Interviewer: The binder covers a pocket lined by strands and bordered by loops on a bacterial cupin domain-containing protein.

The target sequence is: MRVTRIYTGDDGKTHAEEYDVPLTSQRGATELSDPVDVASVQFRRTSPDYFIDWHTAPRRQYVITLAGESEVEIGDGSVIRLHPGHILLAEDTTGQGHISRAVGVDDRISIFLPLVEQ

The starting minibinder, 66 residues long, is: NPPPFSDKEMQAAIIRFNRAERRANANPKSKRRRRAYRRARRRVEAIIKASGVKDLADLMQILVGF

Backbone model:
């Protein structure tokens, strides 16, 4: 289960890494991660007329894309595609941040899950 | 009654504030950049107050994202 994490590097720019969620326990047919506490869940539908210039993430949060597609441009100019099934962990709460833009002509359906602060 | 802010006005204010903060941090001795940062912060603080949200992070959660 792949996650793309974005974070603020020592240069003040957003960097990305990819990792697999550790599935550390098993119960019958099910492998489980350790639970992650979230403060809330926010459901979003975003039109394809969407572009937000360089900005930081408001808080540490998961962003899960269910339908539609967007791009996130980061500090080195590389682009992360947020496609259906993609899981983003956004942690670039300081520095340059990123650019967000819609791709295609369809509405995007996504879920934002802010982490509990601390 | 203060006039309402449009979504585009509020988004632009957030983007300007983030940029002003970065520019002030990149040159902490610049009085001009520090003044620009304070102006942008006051604009955003006025929007937060008018919107009834708790803070900047809550405002950003609504108006900017991925």
């Amino acid at each position: 289960m792949r996650v793309t994490r974005i974070y603020t590097g020592d240069d003040g720019k957003t960097h990305a890494e990819e990792y697999d969620v550790p599935l550390t326990s098993q119960r019958g047919a099910t492998e489980l991660s350790d639970p992650v506490d979230v403060a809330s869940v926010q459901f979003r539908r975003t039109s394809p007329d969407y572009f937000i210039d360089w900005h930081t993430a408001p808080r540490r949060q998961y962003v899960i894309t269910l339908a539609g597609e967007s791009e996130v441009e980061i500090g080195d100019g590389s682009v992360i595609r947020l496609h259906p099934g993609h899981i983003l962990l956004a942690e670039d709460t300081t520095g340059q941040g990123h650019i967000s833009r819609a791709v295609g002509v369809d509405d995007r359906i996504s879920i934002f899950l802010p982490l509990v602060e601390q | 009654n203060p006039p309402p802010f449009s979504d585009k006005e509020m988004q632009a204010a957030i983007i300007r504030f983030n940029r002003a903060e970065r520019r002030a941090n990149a040159n902490p001795k610049s009085k001009r950049r520090r003044r620009a940062y304070r102006r942008a912060r006051r604009r955003v603080e006025a929007i937060i107050k008018a919107s009834g949200v708790k803070d900047l992070a809550d405002l950003m959660q609504i108006l900017v994202g991925f």

How do they meet?

Designer: The binder's tail, Val64, Gly65 and Phe66, reaches into the pocket, while its first and third helices lie mostly against the surrounding loops. All structures and binding changes here are computed predictions, unconfirmed by measurement.

Interviewer: Would skipping arginine 22 to glutamine mean missing a better binder?

Designer: No, predicted binding is about the same. In the binder's first helix, Arg22 rests against target Gly95 and Gln96 and hydrogen-bonds to the latter's backbone. Glutamine keeps the packing without the bond, suggesting that bond adds little. The starting design remains the current lead.

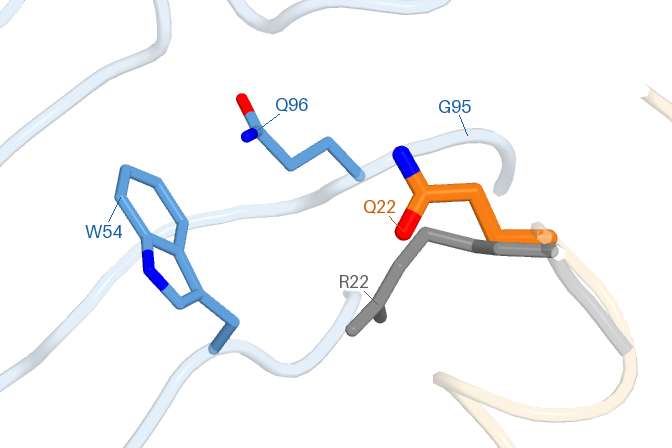
Arginine 22 to glutamine, with the old side chain gray, the new one orange, and target Trp54, Gly95 and Gln96 blue. These views use one predicted model apiece and draw its polar contacts as dashes; the discussion ignores those that don't recur across predictions.

Interviewer: Would phenylalanine 66 to isoleucine make the binder better?

Designer: Probably not; predicted binding looks unchanged. Phe66 sits among largely nonpolar target side chains. Isoleucine still touches Val63, Ala90, His98 and Phe112 there, but trades Ile6, Val72 and Leu88 for Ala57 and Gln61. The tail's backbone hydrogen bonds rearrange, perhaps compensating for the smaller side chain. Phenylalanine stays.

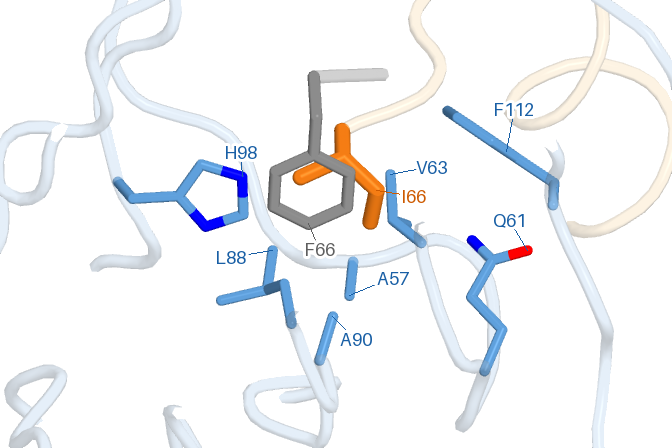
Phenylalanine 66 to isoleucine, among target Val63, Leu88, His98 and Phe112.

Interviewer: Does glutamine 61 to tryptophan loosen the binder's hold?

Designer: Yes, the predicted hold weakens. Binder Gln61, in the third helix, hydrogen-bonds to the target's own Gln61 and, through its backbone, to target Arg44. With tryptophan, no reliable bound structure emerges, so crowding by the large ring is only a guess.

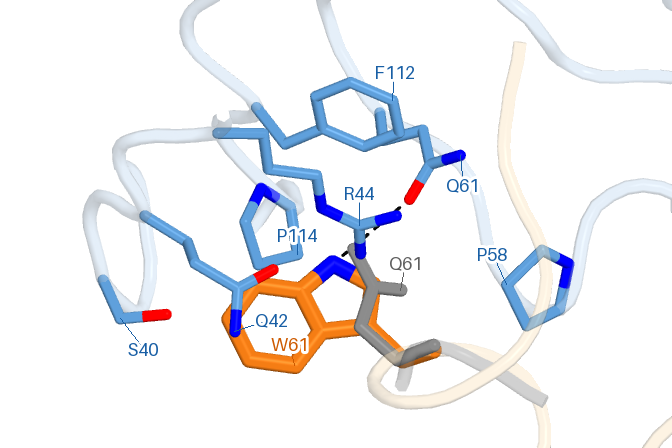
Glutamine 61 to tryptophan, near target Gln42, Arg44 and Gln61.

Interviewer: Does phenylalanine 66 to arginine favor or disfavor binding?

Designer: It disfavors binding in the prediction. The variant cannot be placed with confidence, but a long, charged side chain plausibly suits the ring's nonpolar surroundings poorly.

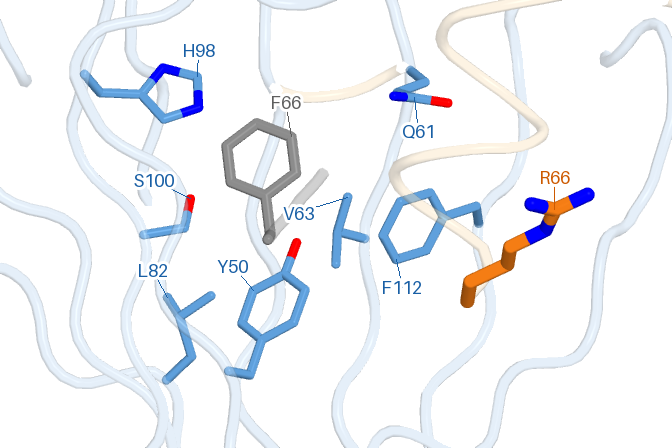
Phenylalanine 66 to arginine, laid onto the earlier design's pose, with target Val63, His98 and Phe112.

Interviewer: Does glycine 65 to aspartate push affinity up or down?

Designer: Up, as modelled. Gly65 offers only backbone hydrogen bonds, to target Tyr50, His55 and Ser100. Aspartate keeps the Ser100 bond, forms salt bridges with target Arg44 and Arg108, hydrogen-bonds to Thr46, and lies against Thr46 and Tyr50. Neighboring tail contacts shift too, but pairing a negative charge with those arginines likely explains the gain. This becomes the current lead.

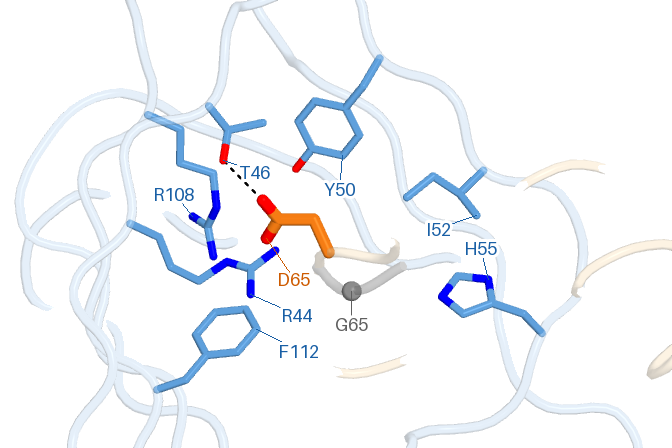
Glycine 65 to aspartate, with target Arg44, Thr46, Tyr50 and Arg108.

Interviewer: If I drop valine 64 to phenylalanine, do I miss a better binder?

Designer: Yes, keep it; predicted binding is far better. Both residues touch target Ile52 and His55 and bond through the backbone to Arg44, so the broad ring probably covers the same patch more fully. Elsewhere, binder Ala57 now meets target Pro58, while binder Asn18 loses its bond to target Thr56. The current lead now carries Phe64 and Asp65.

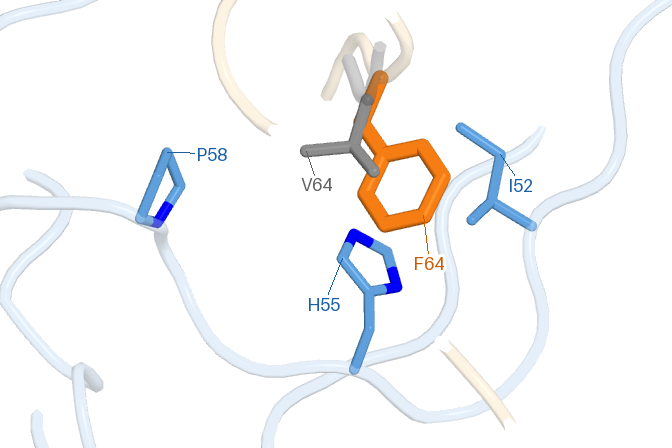
Valine 64 to phenylalanine, beside target Ile52, His55 and Pro58.

Interviewer: Would changing aspartate 65 to glycine now improve things?

Designer: Probably not; predicted binding looks far worse. Glycine makes backbone bonds to target Tyr50 and Ser100, but the salt bridges and the Thr46 bond vanish. The carboxylate appears to matter even with Phe64 present.

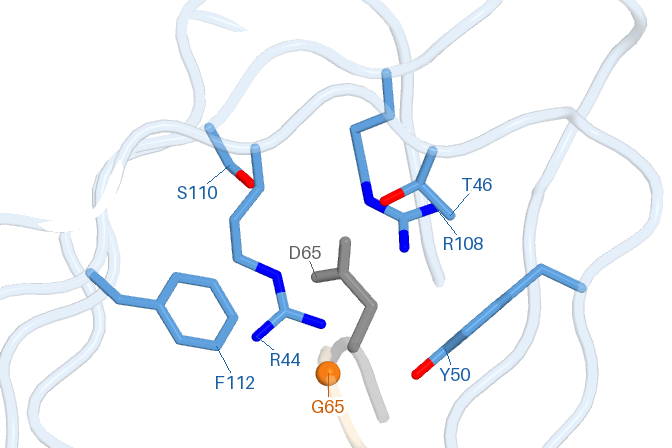
Aspartate 65 to glycine, with target Arg44, Thr46 and Arg108.

Interviewer: Does phenylalanine 66 to tyrosine reduce the hold?

Designer: Yes, the computed hold is reduced. Tyrosine keeps most of the ring's packing, losing target Ala57, and adds a hydrogen bond to target Gln61 and a backbone bond to Arg108. Those contacts don't explain the decline, though burying a hydroxyl may cost more than its bond repays.

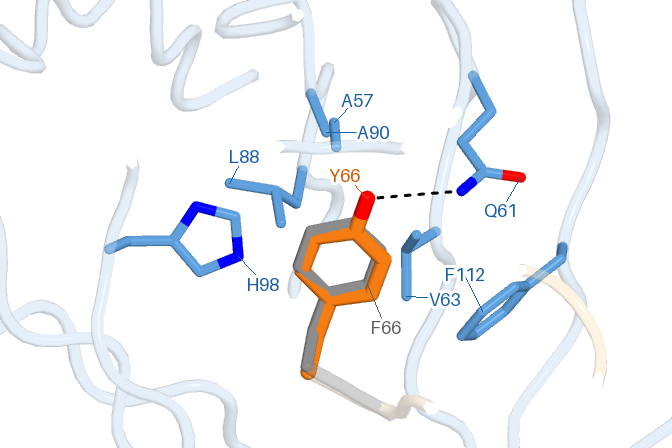
Phenylalanine 66 to tyrosine, among target Ala57, Gln61, Val63 and Phe112.

Interviewer: Does phenylalanine 66 to histidine help or hinder binding?

Designer: It is predicted to hinder it greatly. Histidine hydrogen-bonds to target His55 and His98 but loses contact with Ala57, Val72, Leu88 and Ala90. A smaller, polar ring seems a poor substitute against that greasy lining.

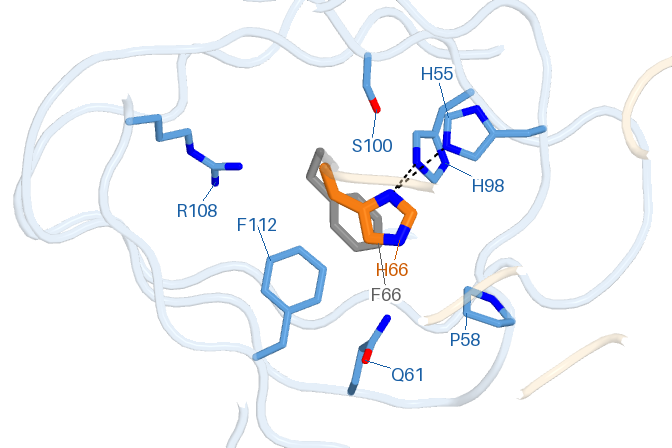
Phenylalanine 66 to histidine, near target His55, His98 and Phe112.

Interviewer: Which way does isoleucine 15 to valine move affinity?

Designer: Neither way, the prediction suggests. Either side chain, on the first helix, leans against target Asp53. Binder Asn18 regains its bond to target Thr56, while binder Asp65 loses its bridge to target Arg44. The shorter nonpolar group seems tolerated, but the current lead keeps isoleucine.

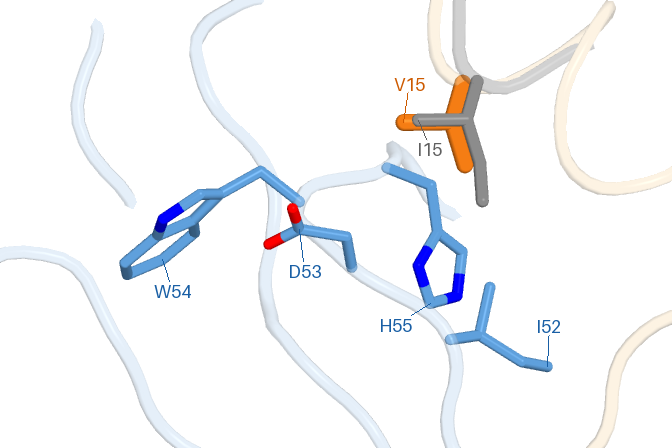
Isoleucine 15 to valine, beside target Ile52, Asp53 and Trp54.

Interviewer: I'm tempted to drop phenylalanine 66 to glutamate. Would I miss a better binder?

Designer: No, drop it; predicted binding falls sharply. Glutamate gains a salt bridge to target Arg108 and a side-chain bond to Ser70, but of the ring's packing partners it still lies against only Phe112. The new polar contacts apparently cannot replace filling the nonpolar pocket.

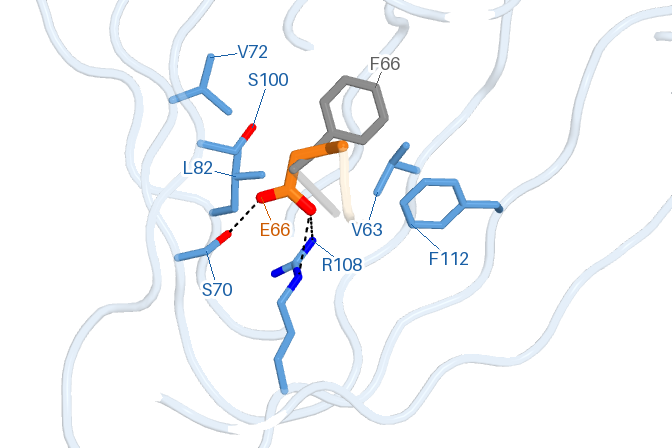
Phenylalanine 66 to glutamate, with target Ser70, Leu82, Arg108 and Phe112.

Interviewer: Would isoleucine 15 to histidine make a better binder?

Designer: Probably not; it is predicted to be far worse. Histidine touches target Asp53 just as isoleucine does, so the contacts leave this unexplained. Since valine is tolerated, the position may prefer a branched, nonpolar side chain.

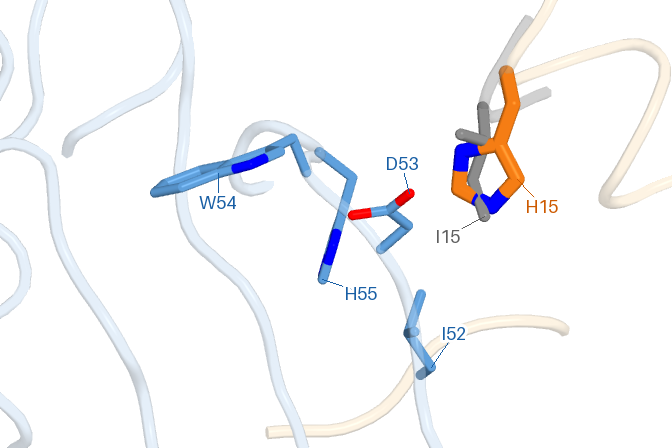
Isoleucine 15 to histidine, beside target Asp53, Trp54 and His55.

Interviewer: Does phenylalanine 66 to tryptophan weaken the grip?

Designer: Yes, the modelled grip is much weaker. Tryptophan picks up target His55 and Pro58 and hydrogen-bonds to His98, but leaves Val63, Val72, Leu88 and Ala90. I infer that the double ring is too large to sit where phenylalanine does.

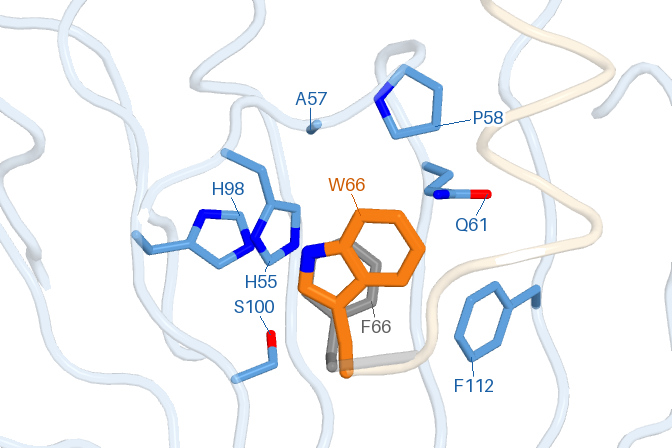
Phenylalanine 66 to tryptophan, among target His55, Pro58, His98 and Phe112.

Interviewer: Comment on whether phenylalanine 64 to glycine favors binding.

Designer: It strongly disfavors predicted binding. There is no trustworthy structure to inspect, but glycine removes the ring that covers target Ile52 and His55, and may also make the tail floppier.

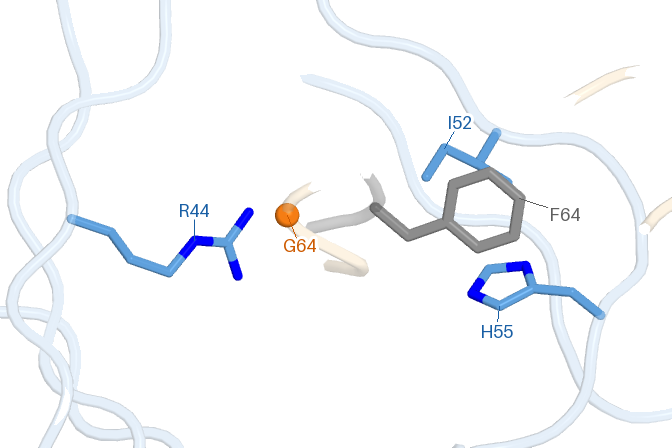
Phenylalanine 64 to glycine, with target Arg44, Ile52 and His55.

Interviewer: Does phenylalanine 64 to glutamine send affinity up or down?

Designer: Far down, in the prediction. The bound arrangement is again uncertain. Taken with the valine and glycine results, this round suggests that target Ile52 and His55 prefer a broad, nonpolar face, which a flexible amide cannot supply.

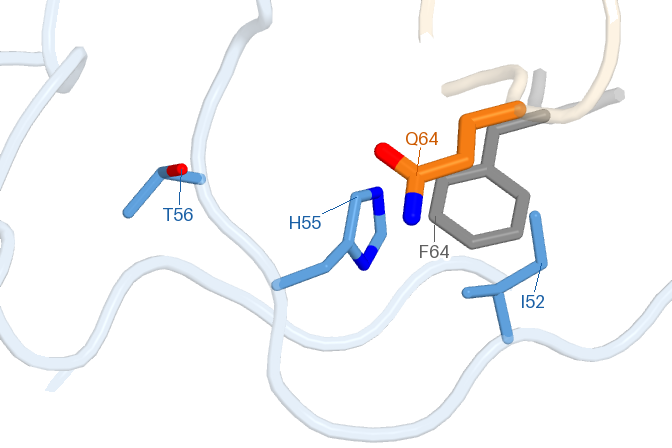
Phenylalanine 64 to glutamine, near target Ile52, His55 and Thr56.

Interviewer: Would leaving out glutamine 61 to valine cost me a better binder?

Designer: No, binding is expected to decline. In the current lead, binder Gln61 hydrogen-bonds to target Gln42 and Gln61. Valine keeps the backbone bond to target Arg44 and touches Pro58, but loses those side-chain bonds. With tryptophan also worse, glutamine's reach and amide seem to matter.

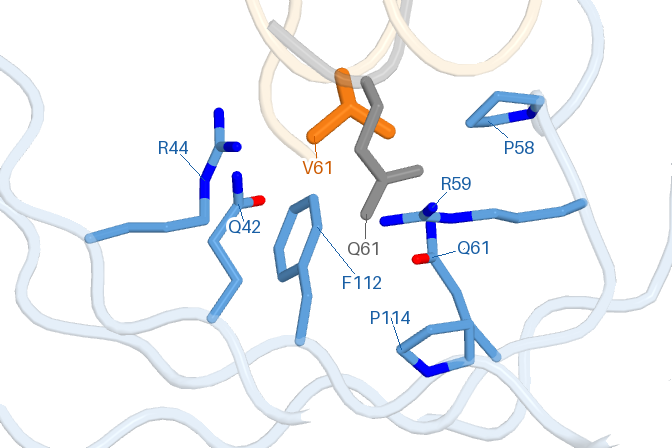
Glutamine 61 to valine, with target Gln42, Arg44, Pro58 and Gln61.

Interviewer: Would asparagine 18 to glutamine improve the binder?

Designer: Probably, yes; predicted binding improves. Asn18, on the first helix, only grazes target His55 and Thr56. Glutamine hydrogen-bonds to both the backbone and side chain of Thr56, presumably because its extra carbon brings the amide within reach. Binder Met60 also gains contact with target His55. This mutation joins the current lead.

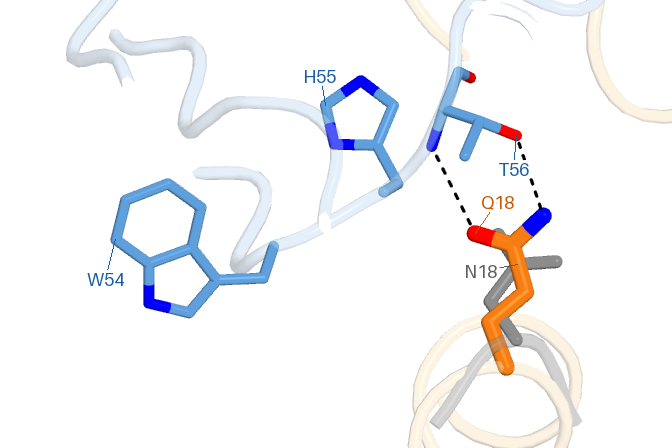
Asparagine 18 to glutamine, beside target Trp54, His55 and Thr56.

Interviewer: Which design comes out best overall?

Designer: The one combining glycine 65 to aspartate, valine 64 to phenylalanine and asparagine 18 to glutamine. It is predicted to bind far better than the start, with a confidently modelled interface.

Its sequence is: NPPPFSDKEMQAAIIRFQRAERRANANPKSKRRRRAYRRARRRVEAIIKASGVKDLADLMQILFDF

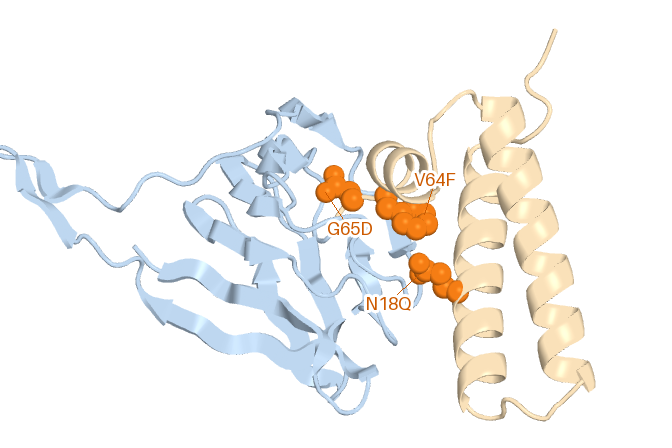
The whole final complex, with the target pale blue, the binder pale orange, and side chains that differ from the start as orange spheres.

Interviewer: What does this target want from a binder?

Designer: The predictions favor a tail with phenylalanine at 64 over target Ile52 and His55, aspartate at 65 paired with target Arg44 and Arg108, and phenylalanine at 66 in the nonpolar pocket, where isoleucine does about as well. On the helices, they favor glutamine at 61 and 18 for hydrogen bonding and isoleucine or valine at 15, while 22 accepts arginine or glutamine.

They argue against histidine at 15, valine or tryptophan at 61, small or polar residues at 64, and glycine at 65. At 66, they disfavor charged, polar or oversized side chains, even those that add hydrogen bonds.